# A nanobody against the terminase small subunit

## The helical face

The surface our nanobody covered was a mostly helical patch on the terminase small subunit from Bacillota. Two helical stretches and the loop between them offered leucines and methionines, interspersed with polar and charged side chains.

The target sequence was: MDRITKQTPEGYTAEGVDEAVLLAALGKYEDLYESVEAELELVRLNLQELSKAGKARSATYTMLTGSRFMLEEMQKRLNEPAADVAGRLNALKRQLEPEDDGFRDVE

The starting nanobody was: EVQLVESGGGLVQPGGSLRLSCAASGFTFSIAVMAWFRQAPGKEREGVSGIIIIYGRTYYADSVKGRFTISSDNAKNTVYLQMNSLRPEDTAVYYCARGYPLFGMILPEEAYDYWGKGTLVTVSS

Predicted starting complex, target first:
């Protein structure tokens, strides 16, 4: 996916990008955001129903709890995205490359 | 008590159509994931189609995509499978199932814990 905004000290800009392109992109991410929230609520309601039916120790309940955790993590990432993950990963890869005899502490 | 009652099966010629119904009770229908499975003689039961009721979001096995349509009537707690362009390989017992919104697991049998008794569909000339 190609980036269509640019982050500046004053916030995001989208110079030279058609408004229709901006709206389509925003709507897609807003739909994703809302779908994660709605699906998480649906999962919680089903966990409640299983618990009321005495099935909180079932394999189904355990698997559905896994879905809840994944959706909660997705929601956290949508609300608090990590900045420059690619740059941080590239820096880590350089630290792990051998330079003579092995790893060293930060100099 | 959860009950799932299938109906609408029968004998049909290749190229024909059938509509299956599944009347559901004993659980909160609007929050359920409902699905159709089928089992042909000597084969393992396989997922055919599923629907997340509150969203109306539908899922299909590749073998039936474009020919089968799953739908629901939420006021009647009923799920339907419209089967068009039927082929002899669609011959099977079709089961209605109630399951849960397990992330990435809509068609696998493991997502479902309540099953109907099934309705036989025979596609034969």
């Amino acid at each position: 996916m190609d980036r269509i905004t640019k982050q500046t000290p004053e916030g995001y800009t989208a110079e030279g990008v058609d408004e229709a392109v901006l709206l389509a992109a925003l709507g897609k991410y807003e739909d994703l955001y809302e779908s994660v929230e709605a699906e998480l609520e649906l999962v919680r309601l089903n966990l409640q129903e299983l618990s009321k039916a005495g099935k909180a120790r079932s394999a189904t309940y355990t698997m559905l709890t896994g879905s809840r955790f994944m959706l909660e993590e997705m929601q956290k990432r949508l609300n608090e995205p990590a900045a420059d993950v690619a740059g941080r990963l590239n820096a880590l890869k350089r630290q792990l490359e051998p330079e003579d005899d092995g790893f060293r502490d930060v100099e | 008590e959860v009950q799932l009652v299938e109906s609408g099966g029968g004998l049909v010629q290749p190229g024909g159509s059938l509509r299956l119904s599944c009347a559901a009770s004993g659980f909160t229908f609007s929050i359920a994931v409902m699905a159709w499975f089928r089992q042909a003689p000597g084969k393992e039961r396989e997922g055919v189609s599923g629907i997340i009721i509150i969203y109306g979001r539908t899922y299909y096995a590749d073998s039936v995509k474009g020919r089968f349509t799953i739908s629901s009537d939420n006021a009647k707690n009923t799920v339907y499978l419209q089967m068009n362009s039927l082929r002899p390989e669609d011959t099977a017992v079709y089961y209605c199932a109630r399951g849960y919104p397990l992330f990435g697991m809509i068609l696998p049998e493991e997502a479902y814990d309540y099953w109907g008794k099934g309705t036989l569909v025979t596609v034969s000339s």

Every structure and every effect on binding described here came from a predictive model, and none was measured in a laboratory. Residues are numbered sequentially along each chain, without an antibody numbering scheme. A script made each candidate by editing the best design so far, which I'll call the template. Edited residues always belong to the binder, and the partners they touch belong to the target.

## CDR1 and CDR3 against the helices

Candidate 1 combined I31G and F103Y. In CDR1, I31 lay against target L42, L45, N46 and E49, with a backbone hydrogen bond to N46. In CDR3, F103 touched S67, M70, L71 and M74, its backbone bonded to S67. With these edits, predicted binding weakened. The binder could not be placed reliably, so neither edit could be singled out.

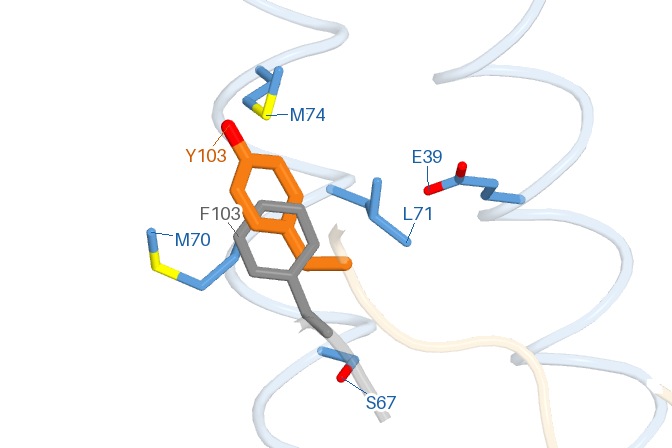
F103Y near target S67, M70 and M74, with the old side chain gray, the new one orange and target residues blue. Each close-up shows one of several predicted models, with close polar atoms joined by dashes; the text counts only contacts that most of the models share.

Candidate 2 carried Y100R and P101V. Y100 rested on target N46, L50, T60 and L64, and P101 on L42, V43, N46 and L64. It would seem that the pair left predicted affinity lower. No dependable arrangement emerged; adding charge beside leucines or losing proline's rigidity may have contributed.

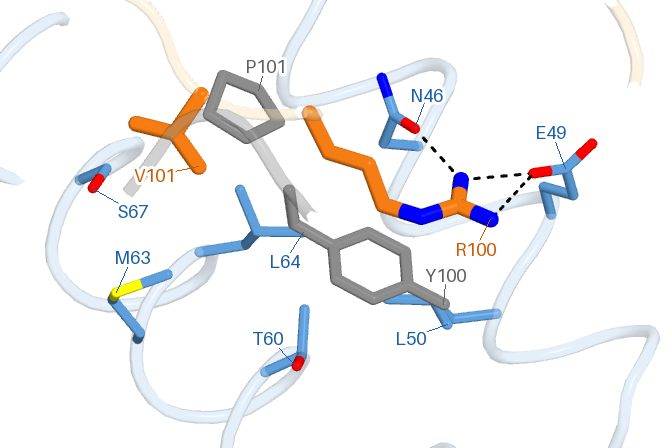
Y100R and P101V beside target N46, L50, T60 and L64.

Candidate 3 edited the same tyrosine, as Y100M, and added L102F at a leucine touching target M63 and L64. With the template as the baseline, this lowered computed affinity. The new contacts were uncertain, but hydrophobic character alone apparently did not suffice across these two positions.

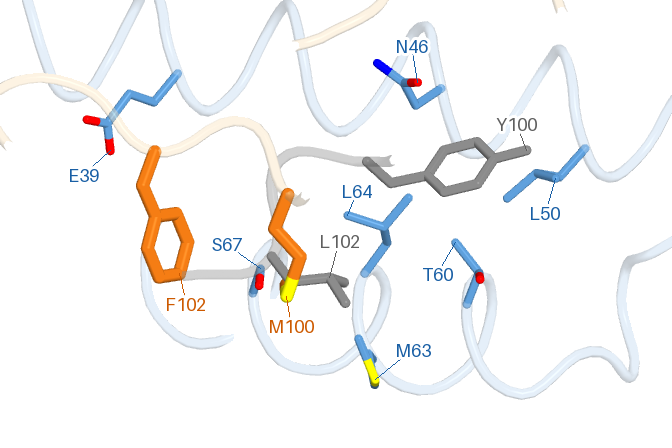
Y100M and L102F among target L50, T60, M63 and L64.

## The flanks, at target A38 and K55

Candidate 4 brought Y55F and D113E. In CDR2, Y55 lay on target A38, E39 and L42 and hydrogen-bonded to the backbone of the first two, while D113 formed a salt bridge with target K55. The variant was predicted to associate more readily than the template, and replaced it. F55 kept the same packing partners without a hydroxyl. E113 kept the bridge and added a hydrogen bond to T60, perhaps through its longer reach. Either edit could have supplied the gain.

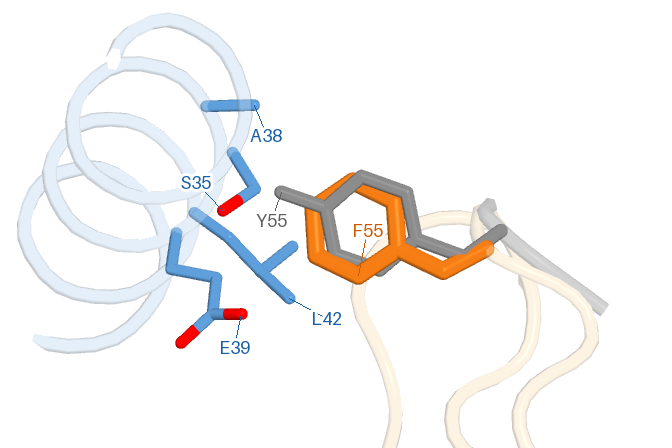
Y55F beside target A38, E39 and L42.

Candidate 5 tried R98Y and Y114R. R98 had a hydrogen bond to target N46 and a salt bridge with E49, and Y114 a hydrogen bond to target K55. With these edits, modelled binding weakened. Neither replacement held a stable contact. Binder F103 gained packing against S67, but T28 lost its backbone bond to E49 and E113 its salt bridge. Removing a positive charge near a glutamate and adding one near a lysine plausibly spoiled the charge pairing.

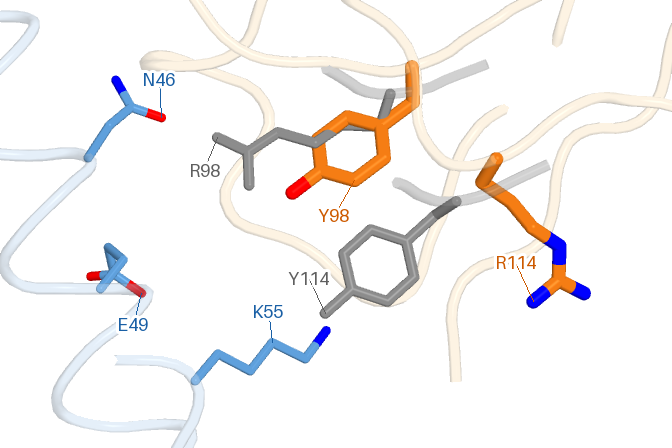
R98Y and Y114R with target N46, E49 and K55.

## Around target N46 and L64

Candidate 6 joined I31P to Y100L. In this template, I31 touched target L42, L45 and N46, and Y100 still spanned N46, L50, T60 and L64. The edits appeared to leave predicted affinity far lower, with no trustworthy placement. Proline may have distorted the backbone that bonded to N46, and leucine may have covered less than the ring had.

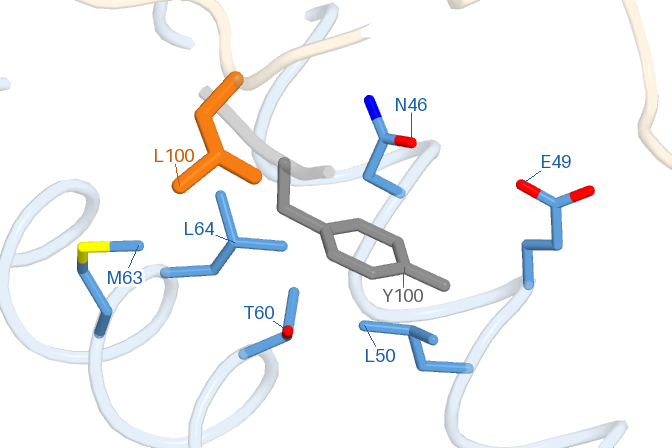
Y100L amid target N46, L50, T60 and L64.

Candidate 7 paired I31G, at the isoleucine over target L42, L45 and N46, with L102T, at the leucine on M63 and L64. Relative to the template, this sharply lowered expected affinity. The geometry was unresolved, though both edits removed nonpolar surface that had probably shielded target leucines from water.

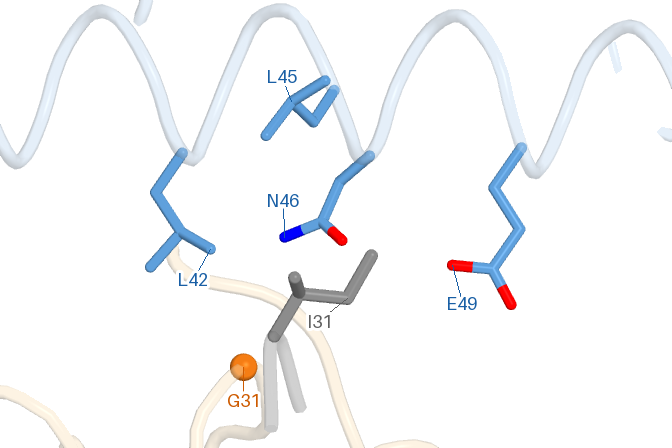
I31G facing target L42, L45, N46 and E49.

Candidate 8 made I31V at that same isoleucine, and R98H at the arginine bonded to target N46 and E49. It was predicted to associate less readily than the template. V31 retained L42 and N46 but lost L45, and H98 found no lasting partner. Binder T28 also lost both bonds to E49, although F103 gained packing on S67. The shorter side chains seemingly lacked the reach.

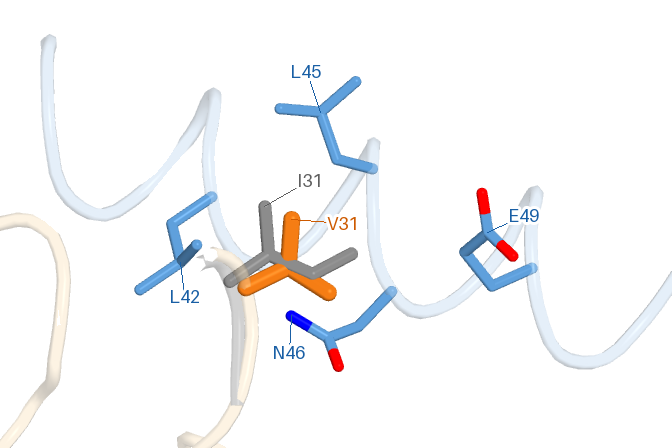
I31V next to target L42, L45 and N46.

Candidate 9 introduced L102A and Y114P, where leucine had touched target M63 and L64 and tyrosine had bonded to K55. With these edits, predicted binding held about steady, and the template stayed. A102 only grazed S67, and P114 had no persistent contact. Binder P101 also lost its contact with L64, and E113 its bond to T60. Those losses don't explain an unchanged result, but they suggest that neither original side chain was essential.

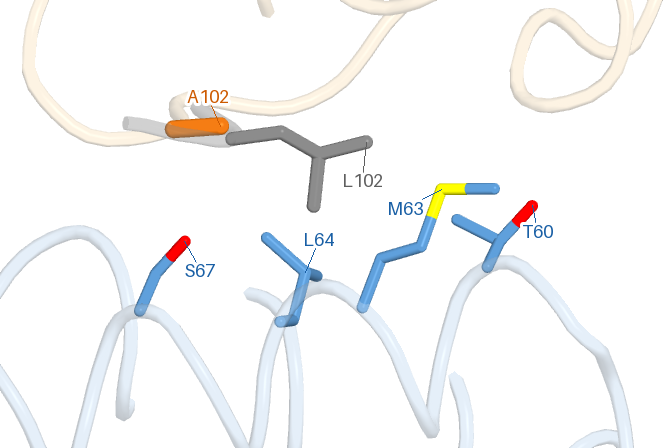
L102A near target M63, L64 and S67.

Candidate 10 combined I31G and Y100R, replacing two residues that touched target N46 and neighbouring leucines. It would seem that this left computed affinity much lower. The model settled on no reliable complex, possibly because two nonpolar supports had gone together.

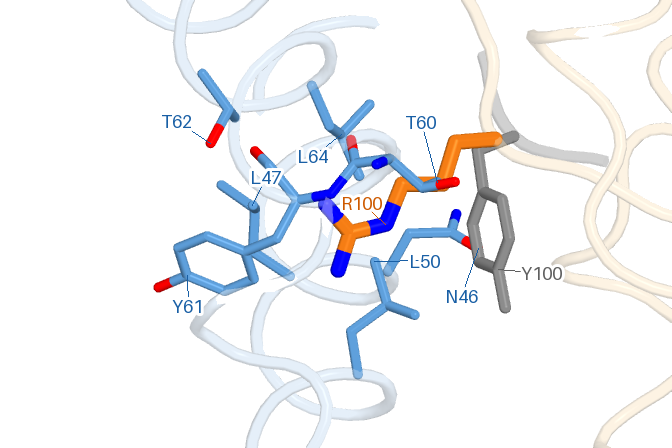
Y100R, with the variant laid onto the earlier design's pose, near target N46, L50, T60 and L64.

Candidate 11 carried F55Y, at the ring on target A38, E39 and L42, and Y100E, at the ring reaching L50 and L64. Against the template, the pair greatly lowered predicted affinity, and no contacts could be assigned with confidence. The starting design had accommodated Y55, so I suspect the acid placed beside leucines.

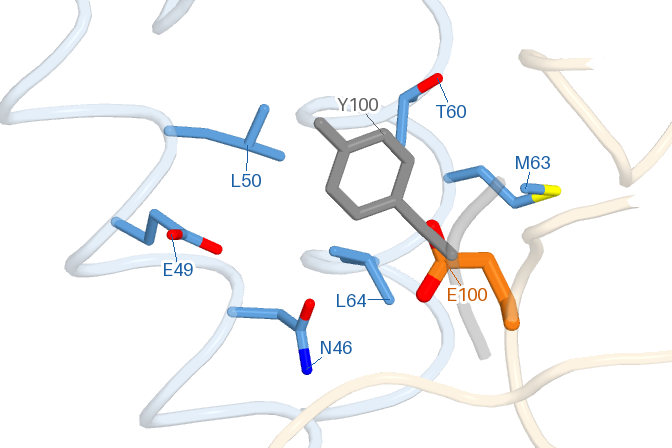
Y100E alongside target N46, E49, L50 and L64.

Candidate 12 changed that tyrosine on target L50 and L64 through Y100D, and the one bonded to K55 through Y114L. This variant was expected to associate far less readily than the template. Its position remained uncertain. Since candidate 9 had tolerated losing Y114, exchanging a broad ring for a short acid seemed the likelier cause.

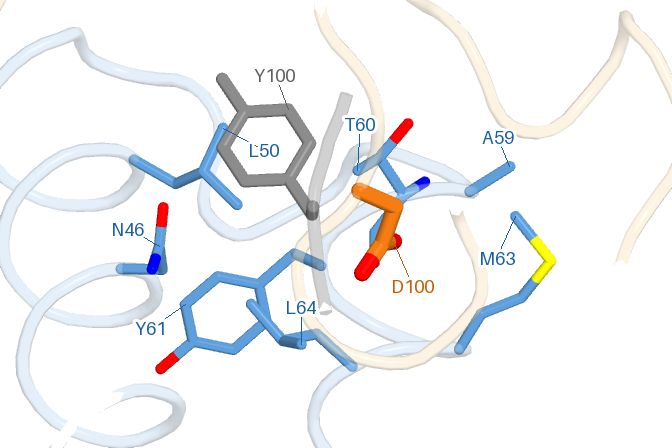
Y100D, with the variant superimposed on the earlier design's pose, beside target N46, L50, T60 and L64.

Candidate 13 made I31G, P101A and L102T. Between them, the old residues covered target L42, V43, L45, N46, M63 and L64. With all three edits, modelled binding weakened greatly. No convincing fit emerged, perhaps because less nonpolar bulk came with more flexible loops.

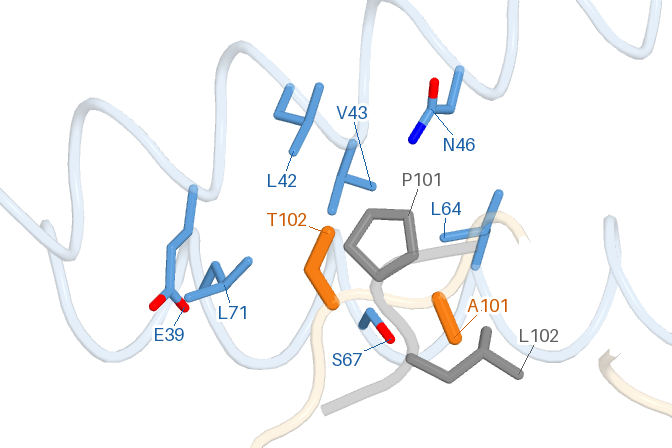
P101A and L102T with target L42, V43, N46 and L64.

## The perimeter, at target A38, E49 and M70

Candidate 14 tried F27W and F55W. F27 only brushed target E49, while F55 lay on A38, E39 and L42. The edits appeared to leave predicted affinity lower. W27 remained marginal, and W55 kept A38 and L42 but lost E39. The larger rings gained no partners and may have fitted less comfortably.

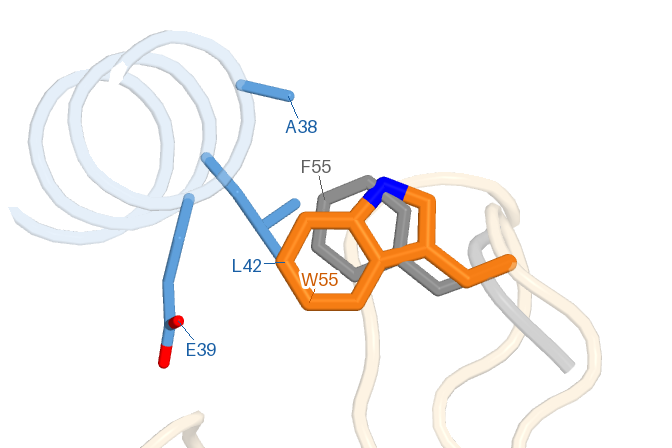
F55W over target A38, E39 and L42.

Candidate 15 combined F27R, I31T and I52A. F27 and I52 made glancing contact with target E49 and L42, respectively, while I31 sat on L42, L45 and N46. With the template as the baseline, computed affinity fell steeply. The complex was too uncertain to read. Polar threonine may have suited the leucines poorly, or the other edits may have unsettled the loops.

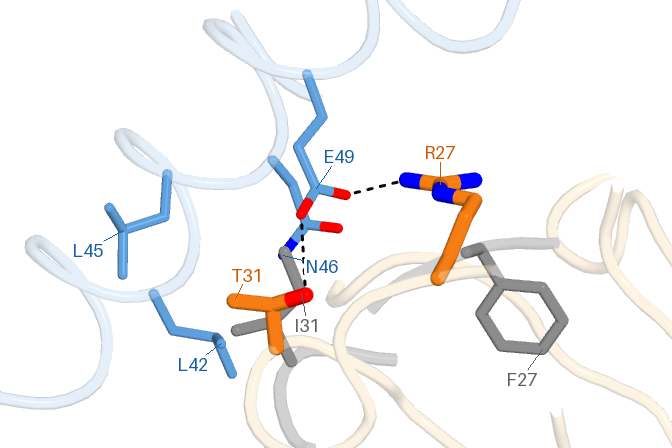
I31T and F27R near target L42, L45, N46 and E49.

Candidate 16 carried L102P and E113Y. L102 touched target M63 and L64, and E113 bonded to K55 and T60. The variant was predicted to associate less readily than the template, and had no dependable placement. Tyrosine could not preserve the salt bridge, and proline may have constrained CDR3 in a way alanine had not.

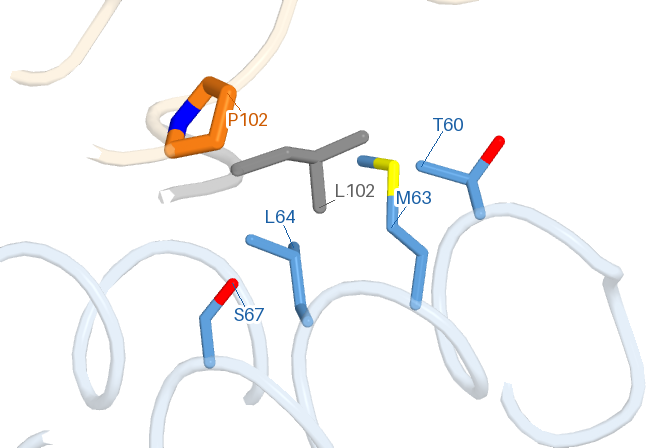
L102P beside target T60, M63, L64 and S67.

Candidate 17 brought T28R, I54R and F103L. T28 made backbone and side-chain hydrogen bonds to target E49, and I54 touched L42. F103 lay on M70 and M74, its backbone bonded to S67. With these edits, predicted binding improved, and this became the template. R28 only skimmed L45 and E49, R54 still touched L42, and L103 kept the backbone bond while packing against S67 and M70. The contacts offered no clear explanation, though added positive charge may have suited the nearby target glutamates.

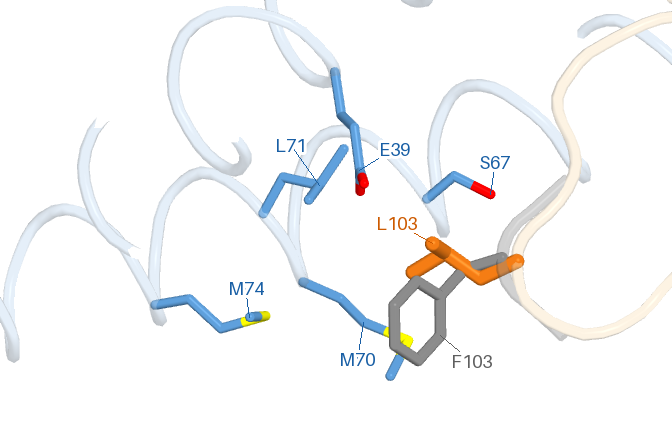
F103L among target S67, M70, L71 and M74.

Candidate 18 made R28I, at the arginine skimming target L45 and E49, and L103F, at the leucine on S67 and M70. It would seem that the pair left predicted affinity higher, and both edits were carried forward. I28 packed against E49 and restored the backbone bond to it. F103 covered G66, S67 and M70, still bonded to S67. Closer packing at these sites may have outweighed binder I31 losing L42 and binder F55 losing E39.

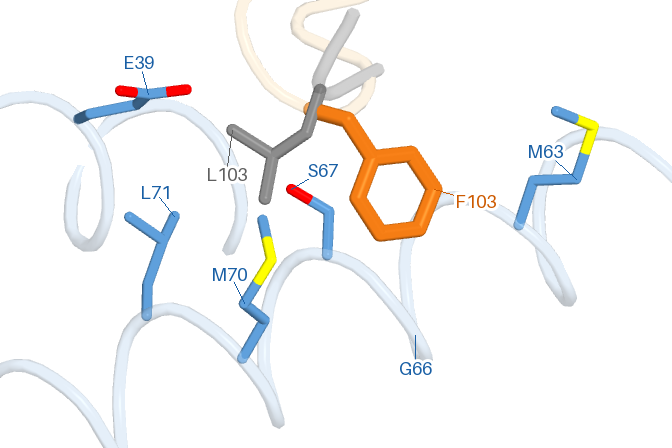
L103F with target G66, S67 and M70.

Candidate 19 paired P101S with F103Y. P101 nestled against target L42, V43, N46 and L64, and F103 against G66, S67 and M70. The variant was predicted to associate far less readily than the template. S101 merely grazed M63, and Y103 brushed E39, S67 and L71, while binder L102 left M63 and L64 for E39. The loop had apparently shifted, perhaps through lost rigidity or the two added hydroxyls.

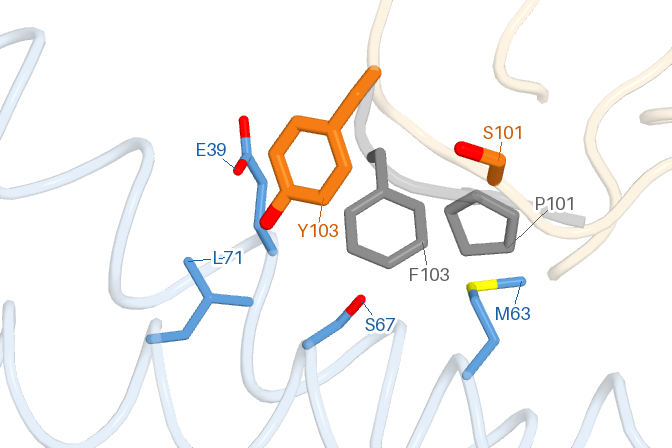
F103Y and P101S, with the old binder laid onto the new pose, near target E39, M63, S67 and L71.

## The whole interface

The best design was candidate 18, which differed from the start by T28I, I54R, Y55F and D113E. Its predicted binding was far better than the starting nanobody's, although its interface was modelled with only moderate confidence.

Its sequence was: EVQLVESGGGLVQPGGSLRLSCAASGFIFSIAVMAWFRQAPGKEREGVSGIIIRFGRTYYADSVKGRFTISSDNAKNTVYLQMNSLRPEDTAVYYCARGYPLFGMILPEEAYEYWGKGTLVTVSS

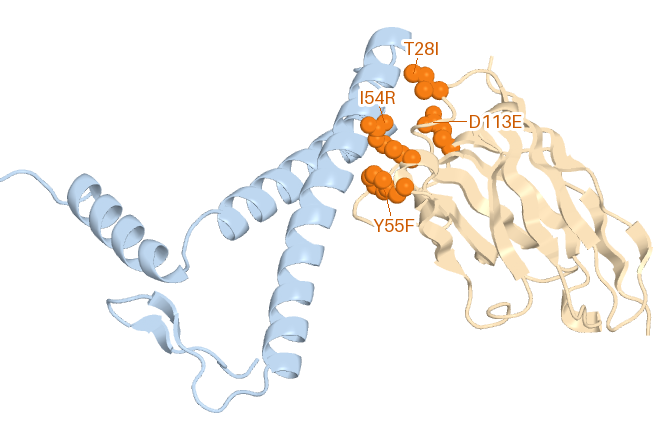
The whole final complex, with the target pale blue, the binder pale orange and side chains that differ from the start as orange spheres.

So what did this target want from a binder? The predictions favored a largely nonpolar centre: isoleucine at binder position 31, tyrosine at 100 and proline at 101, surrounding target N46 and covering nearby leucines. Beside them, binder R98 supplied a long, positive side chain that reached N46 and E49.

Around that centre, they favored binder I28 against E49, F55 on A38 and L42, and F103 on G66, S67 and M70, with backbone hydrogen bonds from positions 28, 31 and 103. In the final model, binder R54 formed a salt bridge with target E41, and E113 bonded to T60, though no longer to K55. Binder L102 and Y114 made contacts but looked more negotiable.

Because edits always came in groups, these preferences remain inferences. With that caution, the predictions argued against shrinking binder I31, replacing R98 or P101, and enlarging F55 or adding a hydroxyl to F103. They argued repeatedly against trading the ring of Y100 for a charged or aliphatic side chain.